# Reshaping a minibinder against YxiE

The starting design was an 80-residue minibinder, with three strands and a helix at its interface with the universal stress protein YxiE from Ciona.

Target: MKVFIAVDNSTIAEKAFEWYFTNIHKEGNEVIIGHAAEPPHLPTYVFLAGEVAYPVEEMKAEAAKAKAKIHELKKKFTNMMANHKDVSYKLDFHVNDLSPGEAVVKMADKEKCDIIITGSRGLGVVRRTILGSVSGYIVHHARVPVLVCHK

Starting design: MSKKYTVILEKFYKEKEGNLWKYIFIFTLSPSGSSPPPLPPPDTTYLVLPAYFPDDPSEEEIREKALEEIKKFRKEKLLQ

The binder's third strand paired with a target strand, its Tyr46 and Val48 making backbone hydrogen bonds to target Val148 and Val146. Its other strands reached target Trp19 and His140, and its helix rested on target Ile115 and Pro145.

All structures and binding changes here were computed, and none was measured in the lab. Each candidate was built from, and compared with, the incumbent, the best design up to that point. Residues belong to the binder unless marked as the target's.

## Tyr13→Phe + Leu47→Lys + Phe73→Met + Lys77→Gln

Tyr13 lay against target Leu131, Leu47 against target Leu147, and Phe73 against target Ile115 and Pro145, while Lys77 grazed target Lys26. The target was predicted to find this candidate a far looser partner. No reliable complex emerged, possibly because lysine put a charge into a greasy contact.

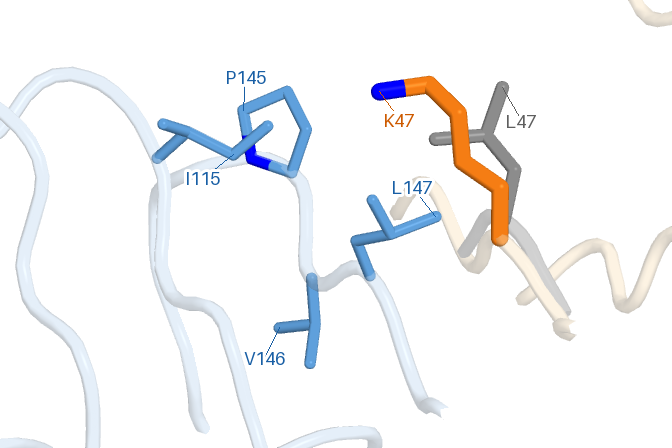
Leu47→Lys near target Leu147, with the old side chain gray, the new one orange and target residues blue. The close-ups each come from a single predicted structure, whose polar contacts are dashed; the discussion ignores those that don't recur across predictions.

## Glu15→His + Lys22→Ala + Leu47→Glu + Pro50→Trp

Glu15 and Lys22 hydrogen-bonded to target His140, Leu47 touched target Leu147, and Pro50 met target Arg143 and Val144. With these swaps, the modelled binder appeared to hold far less tightly. Its placement was uncertain, but both the lost hydrogen-bond partners and another charge at 47 were plausible causes.

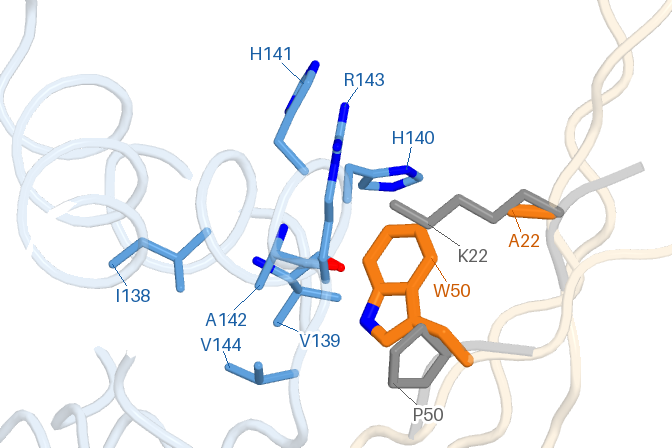
Pro50→Trp + Lys22→Ala, overlaid on the earlier pose, near target His140 and Arg143.

## Thr44→Gly

Thr44, on the third strand, only brushed target Val148 and His150. The variant was predicted to be less able to bind. Gly44 made a backbone hydrogen bond to target His150, but Pro42 lost its own. Glycine's flexibility may have loosened the strand.

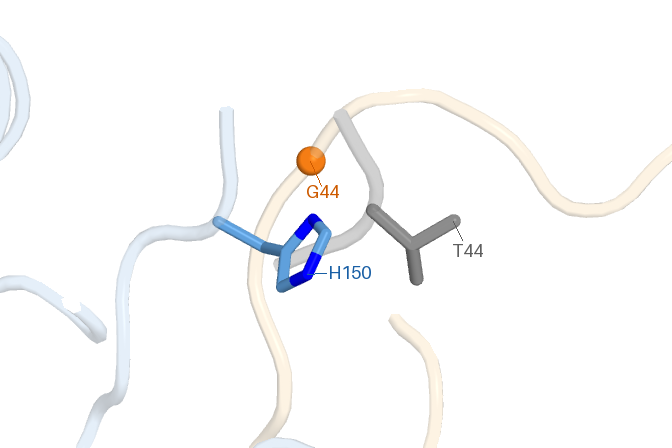
Thr44→Gly beside target His150.

## Tyr52→Ser + Gln80→Glu

Tyr52 skimmed target Ala142 and Arg143, and the terminal Gln80 skimmed target Lys26. The candidate showed poorer predicted binding. Glu80 gained a salt bridge to target Lys26, but Ser52 made no lasting contact and Pro50 lost target Arg143. An exposed ion pair probably could not repay that packing.

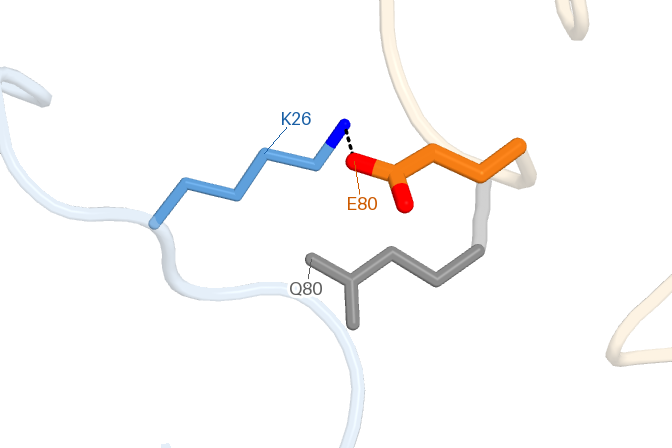
Gln80→Glu near target Lys26, with the old binder overlaid on the new pose.

## Pro42→Met + Tyr46→Pro + Pro50→Val + Phe73→Trp

Pro42 and Tyr46 made backbone bonds to target His150 and Val148. Pro50 touched target Arg143 and Val144, and Phe73 target Ile115 and Pro145. The target was expected to find this a much looser partner, and no trustworthy arrangement was found. Proline lacks a backbone NH, so Pro46 could have broken the strand pairing.

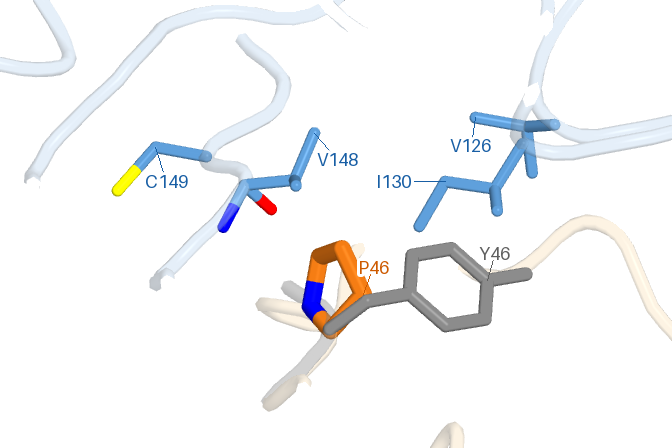
Tyr46→Pro, overlaid on the earlier pose, near target Ile130 and Val148.

## Tyr13→Lys

Tyr13, on the first strand, leaned on target Leu131. With lysine, the binder appeared in the prediction to bind less tightly. Lys13 lay against target His140 instead, where a positive charge may have been unwelcome.

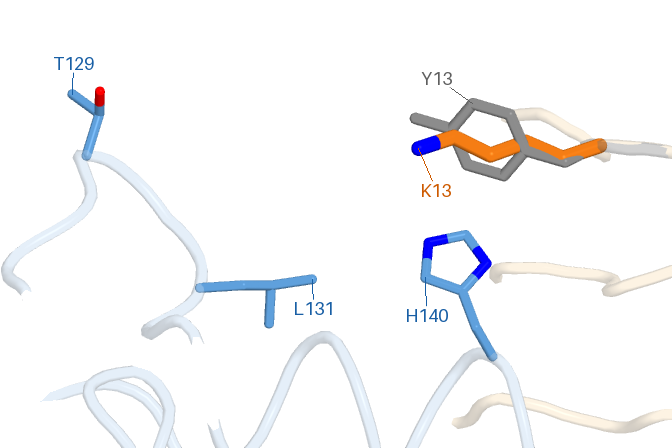
Tyr13→Lys near target Leu131 and His140.

## Pro50→Tyr

Pro50, on the third strand, touched target Arg143 and Val144. This variant was predicted to be better able to bind, and became the incumbent. Tyr50 nestled among target Val139, Ala142, Val144 and Val146 and hydrogen-bonded to the backbone of target Val139. Its ring likely filled nonpolar space while its hydroxyl supplied an anchor.

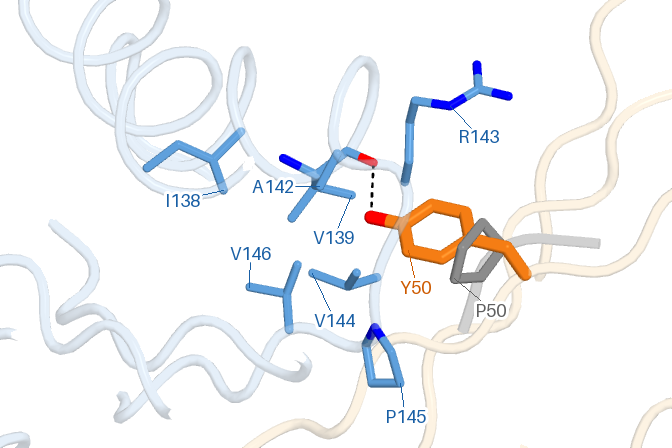
Pro50→Tyr among target Val139, Ala142, Val144 and Val146.

## Leu49→Phe + Tyr50→Val

Leu49 covered target Pro145, and Tyr50 held its site beside target Val139. Computed binding was far poorer, with no dependable pose. Valine offered neither tyrosine's reach nor its hydroxyl, though the bulkier Phe49 may have contributed.

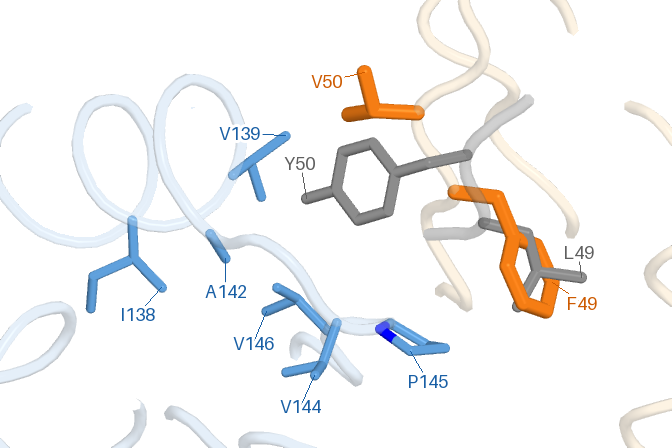
Tyr50→Val + Leu49→Phe near target Val139 and Pro145.

## Tyr13→Glu + Glu15→Gln + Leu39→Pro + Lys77→Phe

In the incumbent, Tyr13 touched target His140 and Glu15 hydrogen-bonded to it. Leu39 sat in a loop without lasting contact, and Lys77 met target Met1. The target was predicted to find this a tighter partner, and all four swaps were kept.

Glu13 hydrogen-bonded to target His140 and Gln15 to its backbone, while Pro39 stayed clear. Phe77 spread over target Met1, Ile24 and Ile115, and Phe73 gained target Leu147. Broader hydrophobic cover and better polar pairing may both have helped, but no swap was tested alone.

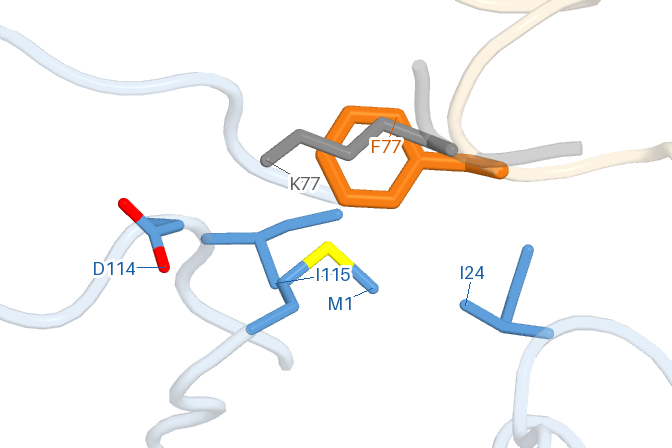
Lys77→Phe near target Met1, Ile24 and Ile115.

## Leu29→Phe + Pro42→Gly + Leu47→Tyr + Leu78→Asn

Leu29 touched target Trp19, Leu47 target Leu147, and Leu78 target Ile24, while Pro42 grazed target His150 and Lys151. With these swaps, modelled binding appeared less tight. Tyr47 reached target Trp19, but Phe29 lost it, Asn78 left target Ile24, and Tyr5 lost target Asn23. The two new rings may have competed for space.

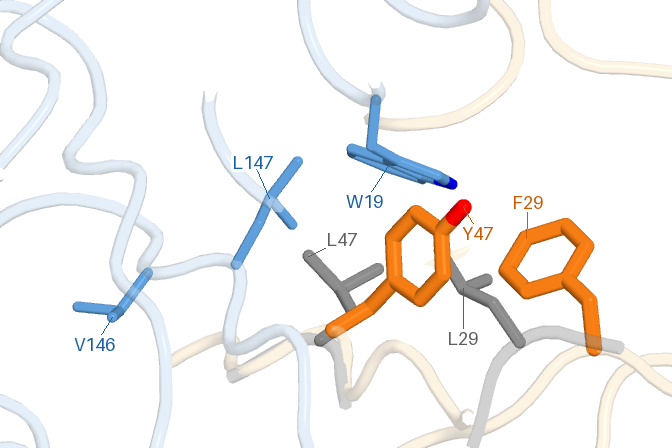
Leu47→Tyr + Leu29→Phe near target Trp19 and Leu147.

## Glu13→Ala + Pro42→Arg

Glu13 hydrogen-bonded to target His140, and Pro42 brushed target His150 and Lys151. The variant was predicted to be about as able to bind, so the incumbent stayed. Ala13 touched target Val134, Arg42 remained peripheral, and Asp43 gained a salt bridge to target Lys15. Gln15 made a new bond to target His140, perhaps standing in for Glu13.

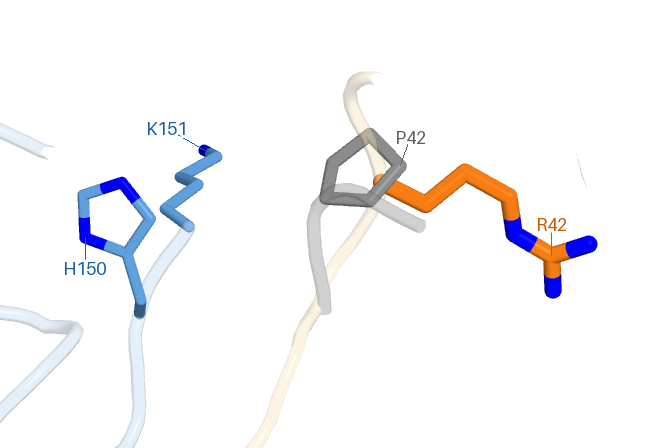
Pro42→Arg near target His150 and Lys151.

## Glu17→Asn + Pro42→Asp + Thr45→Val + Tyr50→Trp

Glu17 formed a salt bridge with target Arg143, Pro42 grazed the target's C-terminus, Thr45 touched target Trp19 and Leu147, and Tyr50 bonded to target Val139. Predicted binding was poorer. Asp42 paired with target Lys151, but Asn17 lost its partner and Val45 kept only target Trp19. Trp50, perhaps too bulky, shifted toward target Arg143 and Pro145 and gave up the hydrogen bond.

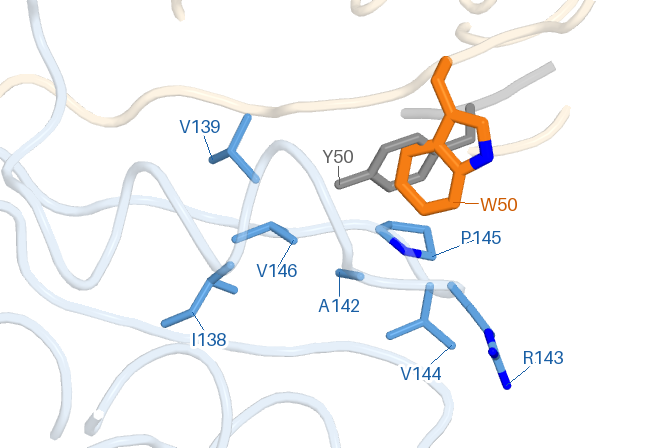
Tyr50→Trp near target Val139, Arg143 and Pro145.

## Phe73→Leu

Phe73 reached from the helix to target Ile115, Pro145 and Leu147. The target was expected to find the leucine version a looser partner. Leu73 kept only target Pro145, and Thr44 lost its backbone bond to target His150. Leucine was probably too small to span this patch.

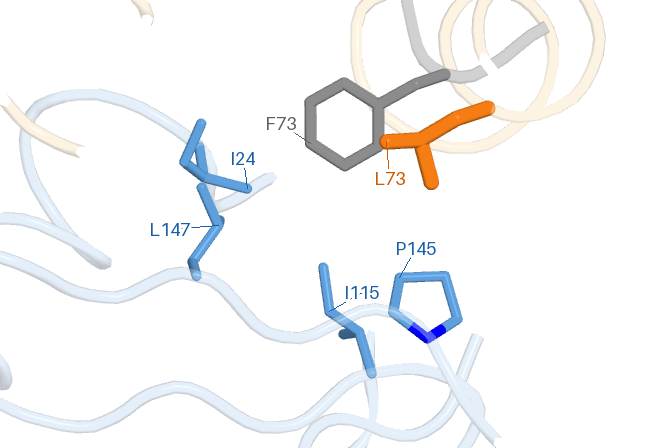
Phe73→Leu near target Ile115, Pro145 and Leu147.

## Glu13→Asp + Tyr50→Arg

Glu13 bonded to target His140, and Tyr50 to the backbone of target Val139. With both swaps, the modelled binder appeared to hold about as tightly, leaving the incumbent in place. The shorter Asp13 hardly reached target His140, and Glu17 lost its salt bridge. Arg50, however, hydrogen-bonded to the backbones of target Val139, Ala142 and Val144, which may have compensated.

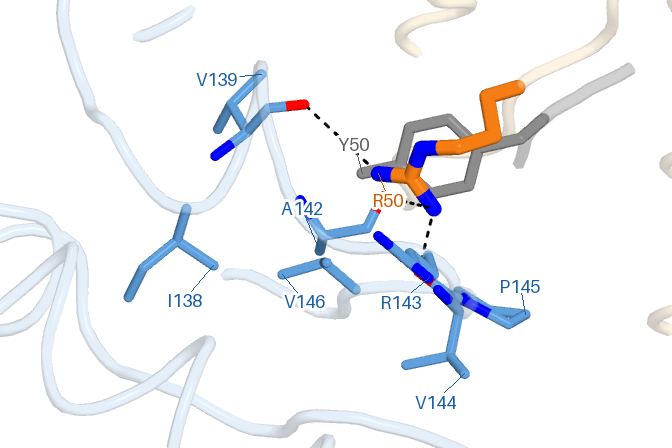
Tyr50→Arg near target Val139, Ala142 and Val144.

## Gln15→Glu + Leu29→Phe + Tyr50→Trp + Phe73→Lys

Gln15 and Tyr50 bonded to the backbones of target His140 and Val139. Leu29 touched target Trp19, and Phe73 covered the patch around target Ile115. This variant was predicted to be far less able to bind and could not be placed reliably. A charge on that nonpolar patch was one likely liability among several.

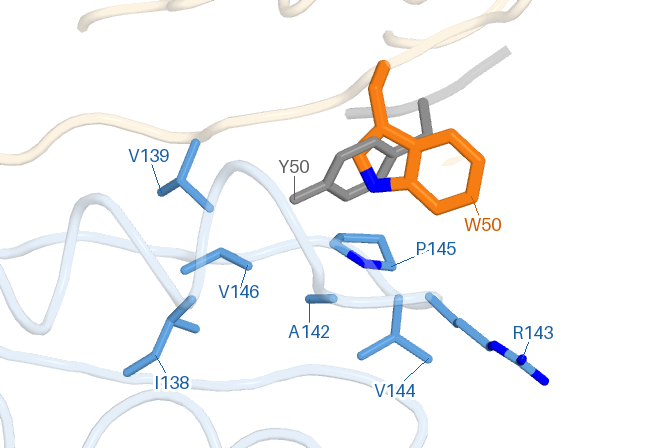
Tyr50→Trp near target Val139 and Val144.

## Ile26→Ala

Ile26, on the second strand, had no lasting target contact. The variant showed poorer computed binding. Ala26 just brushed target Ile130, while Thr44 lost its bond to target His150 and Phe73 lost target Leu147. Isoleucine may have braced the binder's sheet, an indirect role the contacts could not confirm.

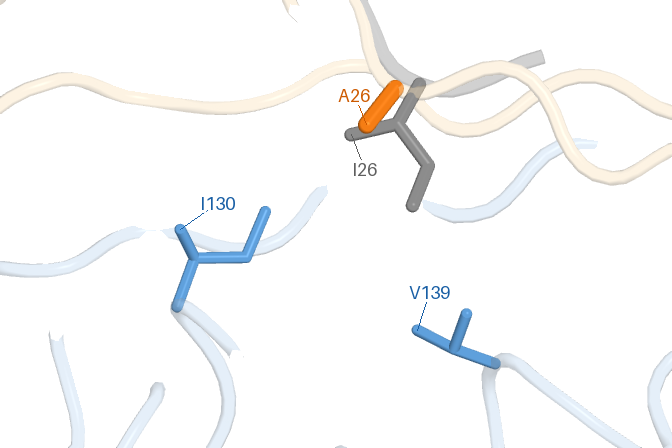
Ile26→Ala near target Ile130 and Val139.

## Tyr5→Leu + Pro42→Asp + Thr44→Gly + Gln80→Asn

Tyr5 hydrogen-bonded to target Asn23 and Thr44 to the backbone of target His150, while Pro42 and Gln80 made little or no contact. The target was predicted to find this an essentially unchanged partner, and it was not kept. Leu5 lay against target Trp19 and Asn23, Gly44 retained the backbone bond, and Thr45 bonded to target Trp19. These gains perhaps offset polar contacts lost by Gln15, Glu17 and Lys22.

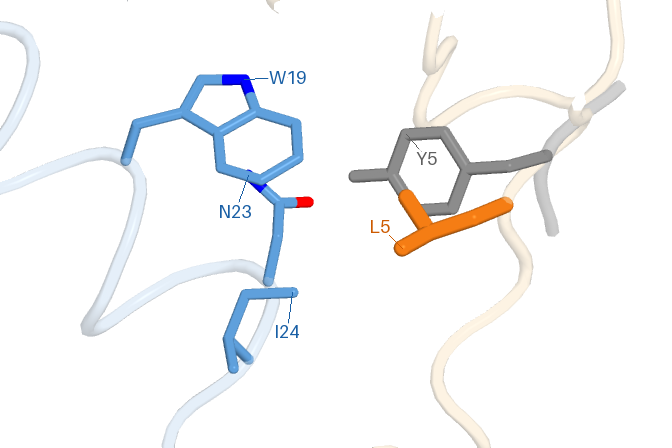
Tyr5→Leu near target Trp19 and Asn23.

## Leu47→Phe

Leu47 rested on target Leu147. With phenylalanine, the binder appeared in the prediction to bind less tightly. Phe47 added target Trp19, but Leu29 lost that contact and Tyr5 no longer lay against target Asn23. As with Tyr47, the ring seemed to displace its neighbors.

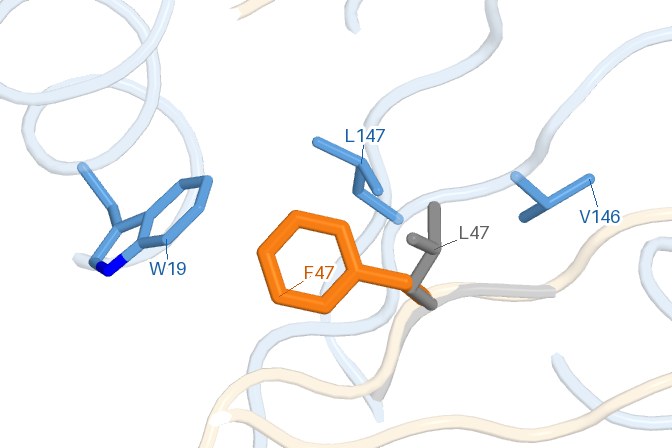
Leu47→Phe near target Trp19 and Leu147.

## Tyr5→Phe + Leu29→Ile

Tyr5 touched and hydrogen-bonded to target Asn23, and Leu29 met target Trp19. The variant was predicted to be better able to bind, and became the incumbent. Phe5 and Ile29 kept those partners, without the hydrogen bond, and Phe73 lost target Leu147. Lys3, Asp43 and Thr45 gained polar contacts with target Thr22, Lys15 and Trp19, respectively. The pair may have seated the sheet better against this target helix.

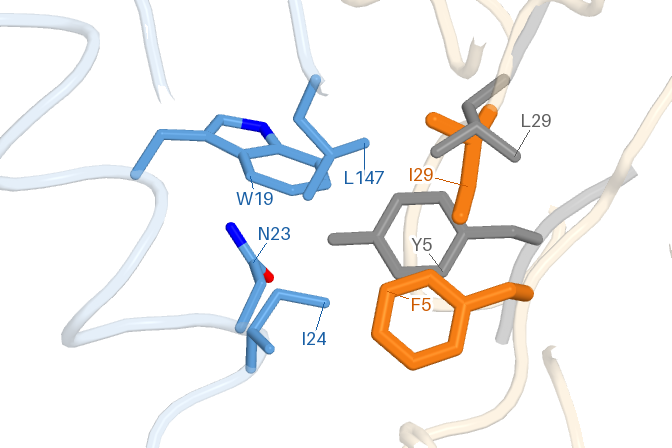
Tyr5→Phe + Leu29→Ile near target Trp19 and Asn23.

## What the target wants from a binder

That last incumbent was the best overall, with a confidently modelled interface and far better predicted binding than the start. It carried Tyr5→Phe + Tyr13→Glu + Glu15→Gln + Leu29→Ile + Leu39→Pro + Pro50→Tyr + Lys77→Phe.

Final design: MSKKFTVILEKFEKQKEGNLWKYIFIFTISPSGSSPPPPPPPDTTYLVLYAYFPDDPSEEEIREKALEEIKKFRKEFLLQ

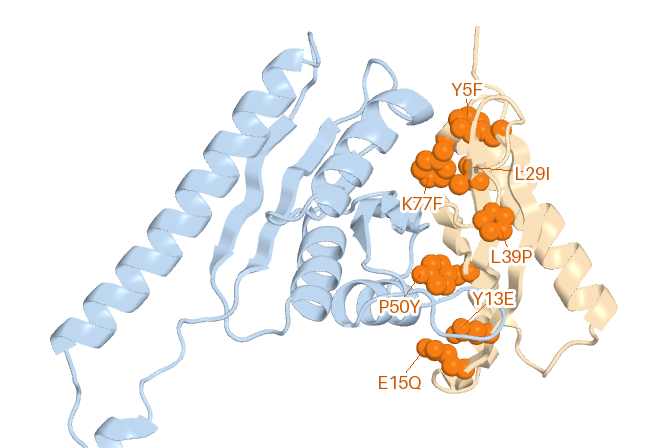
The final complex, with the target pale blue, the binder pale orange and side chains changed from the start as orange spheres.

The predictions favored intact backbone pairing from Thr44, Tyr46 and Val48 to the target's strand. At 50 they favored a long side chain that hydrogen-bonds to the backbone of target Val139. Tyrosine was the only swap that helped alone, and arginine held level alongside another swap.

They also favored leucine at 47, an aliphatic residue at 29 and phenylalanine at 5, facing target Leu147, Trp19 and Asn23, with phenylalanines at 73 and 77 over target Ile115 and Pro145. Hydrogen-bonding side chains suited target His140, though Glu13 appeared replaceable.

Swaps tested alone argued against lysine at 13, glycine at 44, a ring at 47, and shrinking Ile26 or Phe73. Combined swaps cautioned, less firmly, against charges at 47 or 73, proline at 46, and valine or tryptophan at 50. New salt bridges from positions 42 and 80 did not rescue candidates that lost contacts elsewhere.